# Mutations at the interface between a nanobody and a DUF6036 domain

A tryptophan on one of its helices is the most distinctive residue of the site studied here, on a bacterial DUF6036 domain-containing protein. Around it lie other aromatic residues, several charges and a loop near the start of the chain.

Target sequence, possibly one domain of the protein: MGKTSVRFASVEDVIVHKVIAGRPRDLEDVRSILIKNPGVDLAYVRRWLKEFSEALAEPFLERFEQTWEESQ

Starting nanobody (VHH): QVQLQESGGGLVQPGGSLRLSCAASGSILSFLIMGWYRQAPGKQRELVAAIFNDGGTIYADSVKGRFTISRDNAKNTVYLQMNSLKPEDTAVYYCTAKEFRADELYWGQGTQVTVSS

Co-folded model of the target and the binder:
């Protein structure tokens, strides 16, 4: 069987993953990504972080918003 | 379309172990996230564990150290090893999967786990 094609996560999916992981390095990476990618789909990122925040009772969305504010 | 089929639920005594499996089938089988939610009667559905395509994992605090999530990408299957089970782990466990840039999760039909002496 041939190899399945490699899929790359979108910028938005990377942000979601790193905010959930939440290590200081991950949040620094999110800052860099946001600075380099002003066209990121924030609605998508916020929607999924809200979903996971509610599911785990964790402040992922707040964590993202603070990081977003710091990148402005 | 994608279908998720759970197996491995059942009745177990406190302190026991179960291993849940969830096989994905369908036309697209490349998932960013696979995971497990659970819902006990009268309670809100909660995320138990999730695993990203790069192997990164997250766990609810209530299961850390007792449950281990893993995935076999060649089989499109996610596993949940549940050790040191407690009565509060009793719930229907749902397999979930998220595609890249997806608006929705795929959900399995659920498998019952009952921890009772």
């Amino acid at each position: 069987m041939g190899k399945t094609s490699v899929r790359f996560a979108s910028v938005e999916d990377v942000i979601v993953h790193k905010v959930i992981a939440g290590r200081p390095r991950d949040l620094e990476d999110v800052r860099s990504i946001l600075i380099k990618n002003p066209g990121v789909d924030l609605a998508y990122v916020r929607r999924w972080l809200k979903e996971f925040s509610e599911a785990l009772a964790e402040p992922f969305l707040e964590r993202f918003e603070q990081t977003w504010e710091e990148s402005q | 379309q994608v279908q998720l089929q759970e197996s491995g639920g059942g009745l177990v005594q406190p302190g026991g172990s179960l291993r849940l499996s969830c096989a994905a089938s369908g036309s697209i089988l490349s998932f960013l996230i696979m995971g497990w939610y659970r819902q006990a009667p009268g309670k809100q559905r909660e995320l138990v564990a999730a695993i990203f395509n790069d192997g990164g994992t997250i766990y609810a605090d209530s299961v850390k150290g007792r449950f281990t999530i893993s995935r076999d990408n060649a089989k499109n299957t996610v596993y949940l090893q549940m050790n040191s089970l407690k009565p509060e782990d009793t719930a229907v466990y749902y397999c979930t999967a998220k595609e890249f840039r997806a608006d929705e999760l795929y959900w399995g039909q659920g498998t019952q786990v009952t921890v009772s002496s």

Residues are numbered sequentially along each chain, without an antibody numbering scheme. All structures and effects on binding are computed estimates, and none has been measured. Each variant adds one binder mutation to the baseline, the best design up to that point.

## D to Y at position 103

In CDR3, the binder's D103 makes a backbone hydrogen bond to target R47. With tyrosine here, the predicted association improves, and the variant becomes the baseline.

Y103 keeps that bond, packs against target Y44 and R47, and hydrogen bonds to target D41 and the backbone of Y44. Elsewhere, binder S30 meets target R7 and binder Y37 bonds to target E51, while binder R101 loses its salt bridge to target D41. The gain plausibly comes from a ring that covers the helix and carries a hydrogen-bond donor.

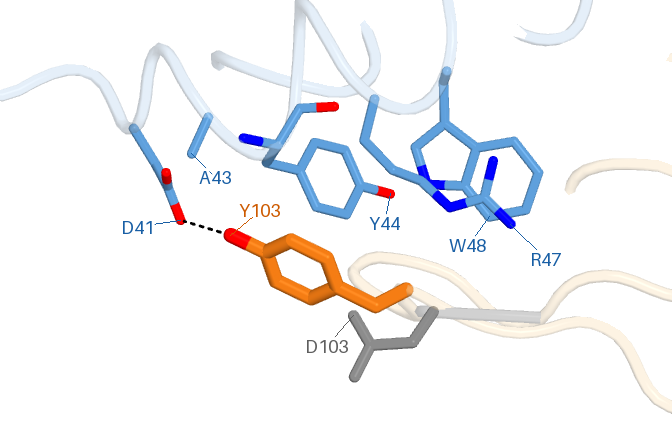
D to Y at position 103, with the old side chain gray, the new one orange and target D41, A43, Y44, R47 and W48 blue. Dashes in these pictures mark polar contacts in a single prediction; some don't hold up in repeat predictions, and the text doesn't count them.

## A to K at position 102

The backbone of binder A102 hydrogen bonds to target Y44 and W48. Predicted affinity decreases sharply with lysine, and the baseline stands.

The variant cannot be placed reliably on the target. With the main chain so close to the helix, there may be no room for a long, charged side chain.

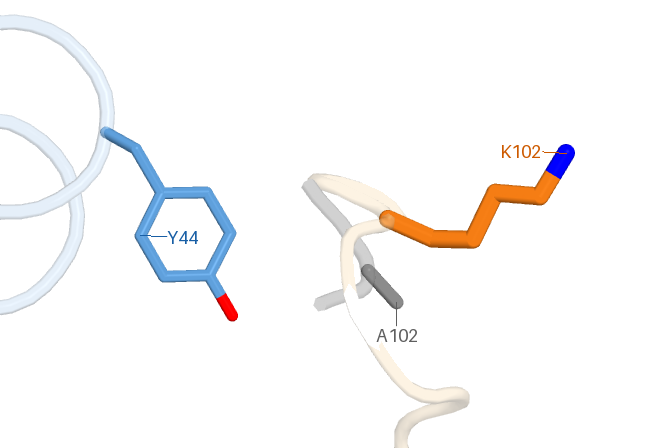
A to K at position 102, shown with target Y44.

## K to M at position 98

Binder K98 forms a salt bridge with target D13, hydrogen bonds to Y44 and packs against W48. The methionine variant is predicted to be a far worse binder and is discarded.

Its binding geometry is uncertain. Methionine offers similar greasy bulk but lacks the ammonium group, which suggests that the polar interactions matter.

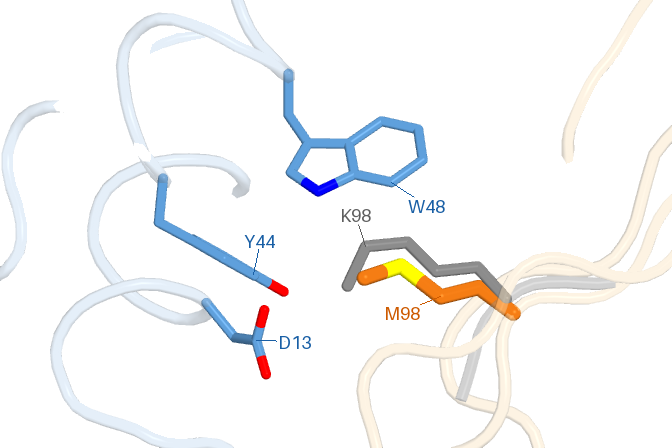
K to M at position 98, laid onto the earlier design's pose, with target D13, Y44 and W48.

## L to I at position 105

Binder L105 rests against target W48. Isoleucine appears detrimental to modelled binding, so leucine stays.

I105 still touches the tryptophan, but the contacts of binder S30 with target R7 and binder Y37 with target E51 disappear. Branching next to the backbone may shift how the nanobody sits.

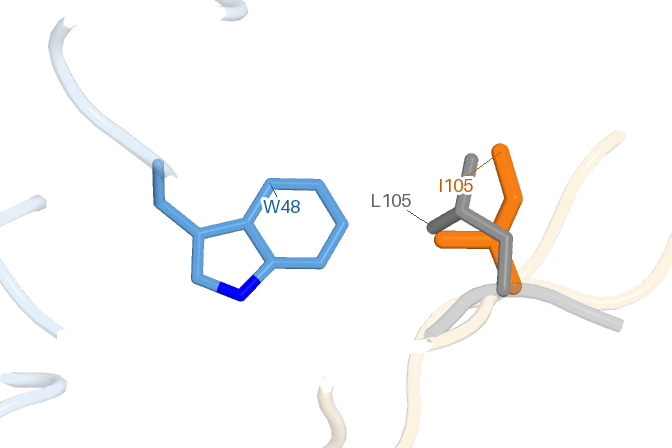
L to I at position 105, shown with target W48.

## F to N at position 52

In CDR2, the binder's F52 packs against target H17 and I20. With asparagine, the predicted association deteriorates greatly, and the mutation is dropped.

No dependable arrangement of the complex emerges. A small polar amide presumably cannot cover the surface that the ring does.

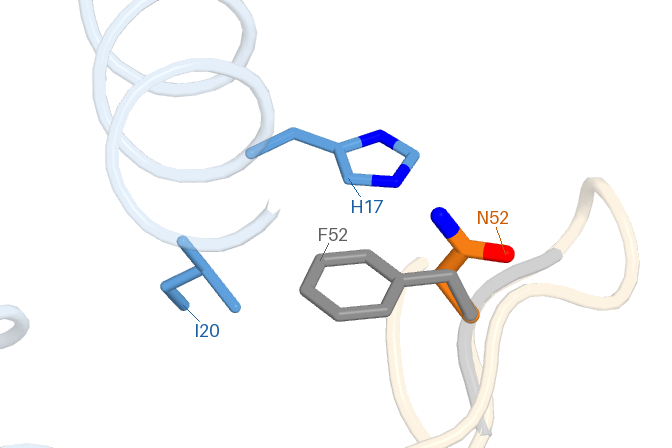
F to N at position 52, laid onto the earlier design's pose, with target H17 and I20.

## G to S at position 56

Binder G56, also in CDR2, has no consistent contact with the target. Computed affinity increases with serine, which joins Y103 in the baseline.

S56 hydrogen bonds to target H17, a likely source of the gain. Binder D61 also no longer lies near the like charge of target E58.

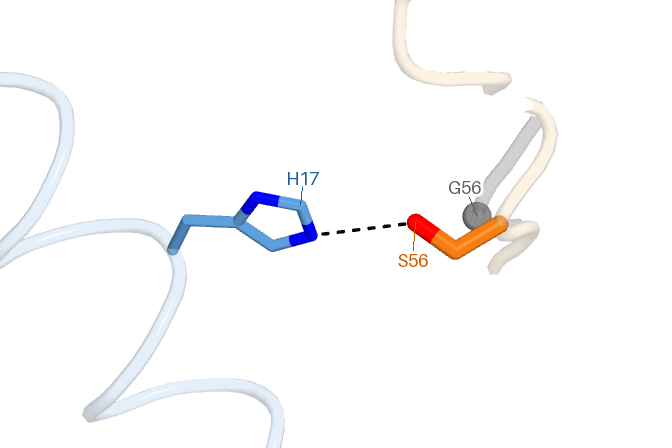
G to S at position 56, shown with target H17.

## F to I at position 100

Binder F100 lies against target loop residues R7, F8 and A9. The isoleucine variant is predicted to bind about as well, and the baseline is unchanged.

I100 covers target F8, A9 and S10, while binder E104 loses a salt bridge to target R47. The loop seems to accept hydrophobic bulk without requiring a ring.

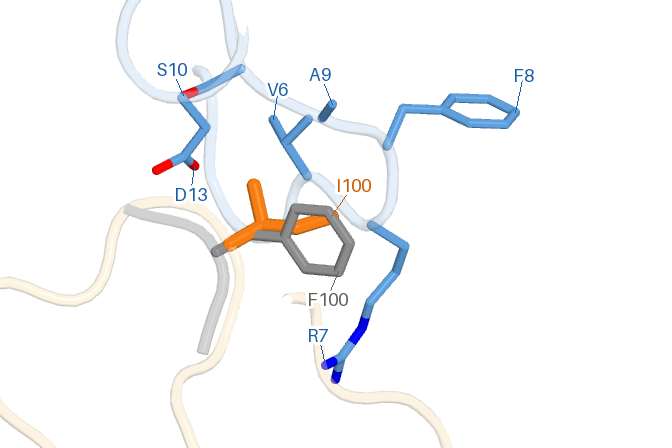
F to I at position 100, shown with target V6 through S10 and D13.

## I to P at position 58

Binder I58 packs against the target's F52 and L56. Proline appears highly detrimental to predicted binding and is rejected.

P58 touches only target L56, and binder D61 again approaches target E58. Beyond the lost packing, proline lacks a backbone NH and may distort the strand.

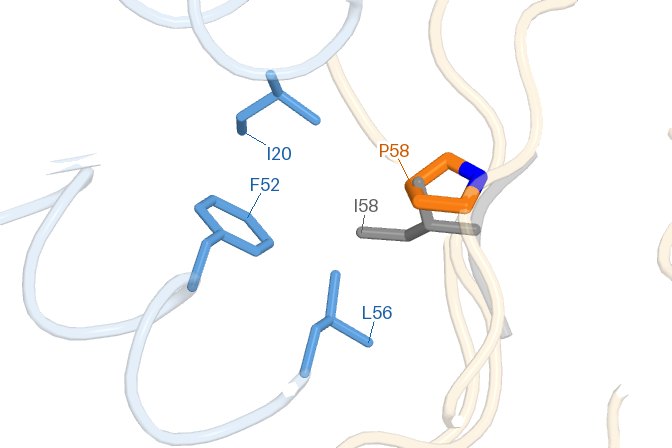
I to P at position 58, shown with target I20, F52 and L56.

## S to A at position 30

In CDR1, binder S30 touches target R7. With alanine, the modelled association holds, and serine is retained.

A30 only grazes target V6 and R7, so the hydroxyl and its contact probably contribute little.

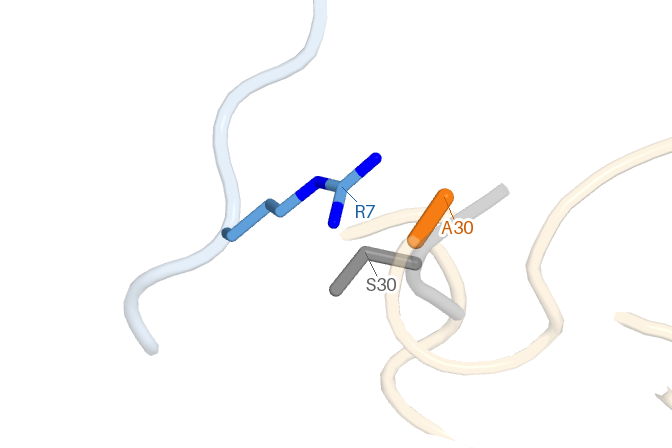
S to A at position 30, shown with target R7.

## Y to F at position 103

In the baseline, binder Y103 hydrogen bonds to target D41, packs against Y44 and makes a backbone bond to R47. Predicted affinity decreases with phenylalanine, so tyrosine remains.

F103 packs against target A43, Y44 and R47 and keeps the backbone bond, but cannot bond to D41. Because only the hydroxyl is removed, the comparison points to a real contribution from that group.

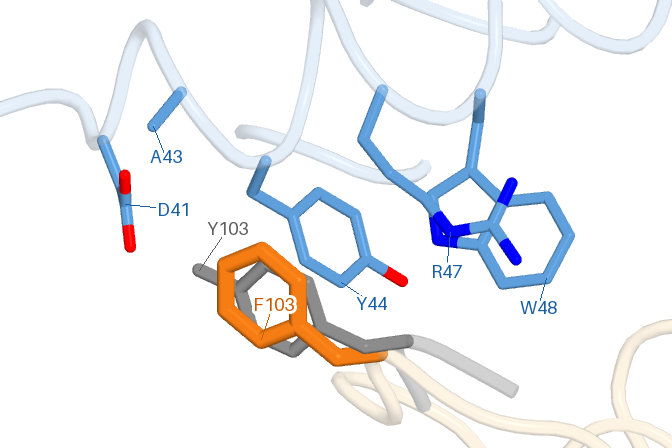
Y to F at position 103, shown with target D41, A43, Y44, R47 and W48.

## S to P at position 56

Binder S56 hydrogen bonds to target H17. The proline variant is predicted to be a worse binder and is set aside.

P56 merely brushes the histidine, which bonds to binder D54 instead. That exchange apparently fails to compensate, and proline may also strain the turn.

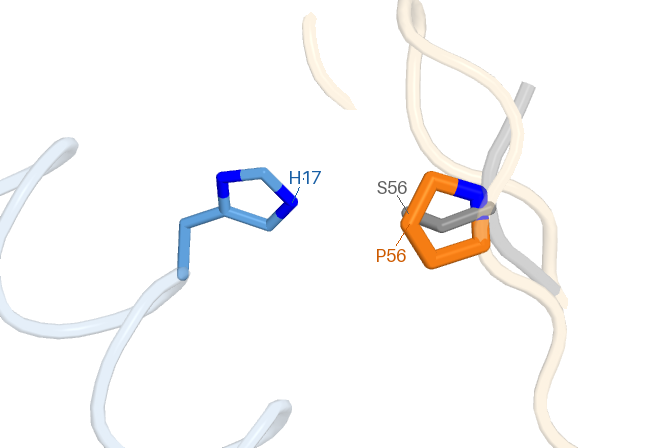
S to P at position 56, shown with target H17.

## S to Q at position 56

Glutamine replaces the same binder serine, the partner of target H17. The mutation appears inconsequential for computed binding, and S56 is kept.

Q56 preserves the hydrogen bond, and binder R101 gains contact with target V6. Across the residues tried here, bonding to the histidine seems to matter more than length.

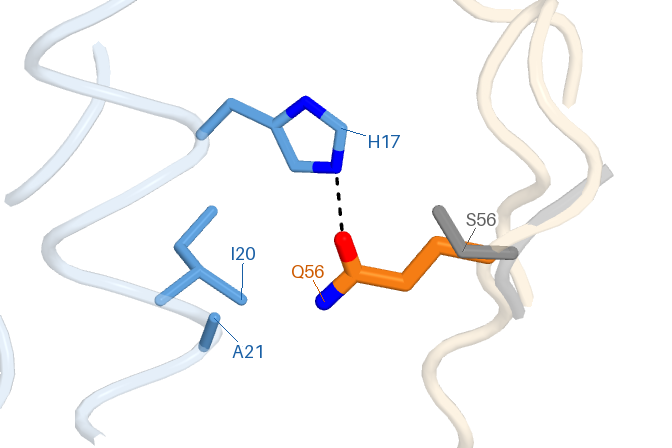
S to Q at position 56, shown with target H17, I20 and A21.

## Y to K at position 103

Lysine replaces binder Y103, which contacts target D41, Y44 and R47. The predicted association deteriorates severely, leaving the baseline in place.

The complex has no well-defined geometry. Although lysine could in principle pair with target D41, it gives up the ring and may be repelled by target R47.

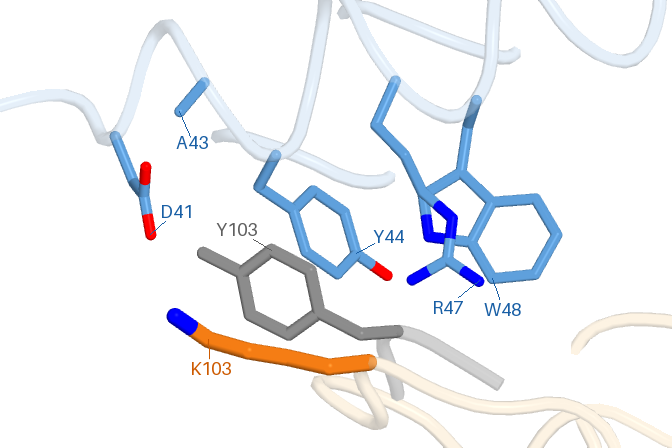
Y to K at position 103, shown with target D41, A43, Y44, R47 and W48.

## L to M at position 105

Methionine replaces the binder leucine that rests on target W48. Predicted affinity increases, and M105 is carried forward.

M105 packs against the same tryptophan, and binder D61 is once more near target E58, so the contacts do not explain the gain. A flexible, unbranched chain may fit the indole better than either leucine or isoleucine.

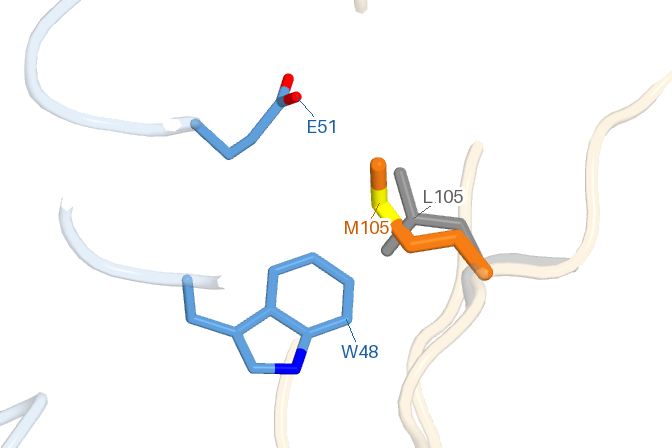
L to M at position 105, shown with target W48 and E51.

## I to V at position 58

In the current baseline, binder I58 contacts the target's I20 and F52. Valine is predicted to be a neutral change and is not adopted.

V58 packs against target L56 instead. Proline has that same contact, so its much poorer showing more likely reflects the backbone than the packing.

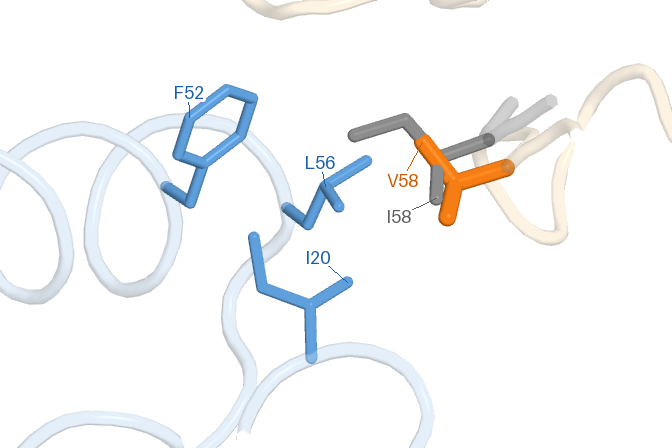
I to V at position 58, shown with target I20, F52 and L56.

## L to F at position 32

In CDR1, binder L32 packs against target D13. Phenylalanine appears beneficial to predicted binding and enters the baseline.

F32 reaches both D13 and H17 of the target. Binder F52 regains contact with target I20, while binder S30 leaves target R7. The larger ring probably covers this helix more fully.

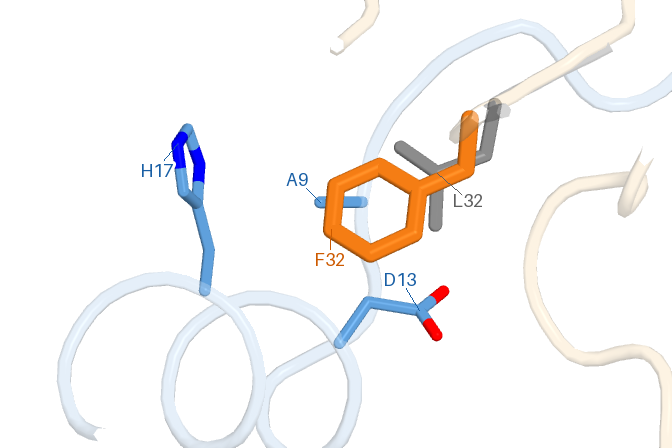
L to F at position 32, shown with target A9, D13 and H17.

## The resulting design

The best design carries F32, S56, Y103 and M105. It is predicted to bind far better than the starting nanobody, with a confidently modelled interface.

Final sequence: QVQLQESGGGLVQPGGSLRLSCAASGSILSFFIMGWYRQAPGKQRELVAAIFNDGSTIYADSVKGRFTISRDNAKNTVYLQMNSLKPEDTAVYYCTAKEFRAYEMYWGQGTQVTVSS

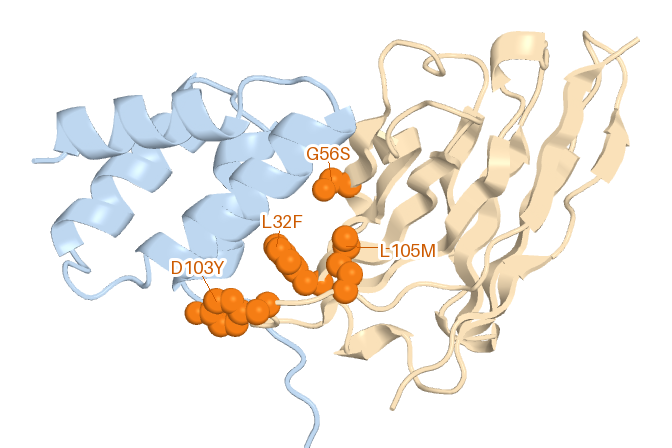
The final complex, with the target pale blue, the binder pale orange and side chains that differ from the start as orange spheres.

## What the target asks of a binder

Around target Y44 and W48, the predictions favor a closely fitted CDR3. This means lysine at binder position 98 to pair with target D13, a small residue at 102, tyrosine at 103 to reach target D41, and methionine at 105 against the tryptophan.

Near target H17, they favor aromatic rings at binder positions 32 and 52 and a hydrogen-bonding side chain at 56. Binder position 58 accepts isoleucine or valine, 100 accepts phenylalanine or isoleucine, and 30 accepts serine or alanine. Binder I33, Y37 and L47 contact the helix bearing target E51, F52 and A55, but their preferences are untested.

The predictions disfavor lysine at binder positions 102 and 103, proline at 56 and 58, isoleucine at 105, and loss of the charge at 98, the ring at 52 or the hydroxyl at 103.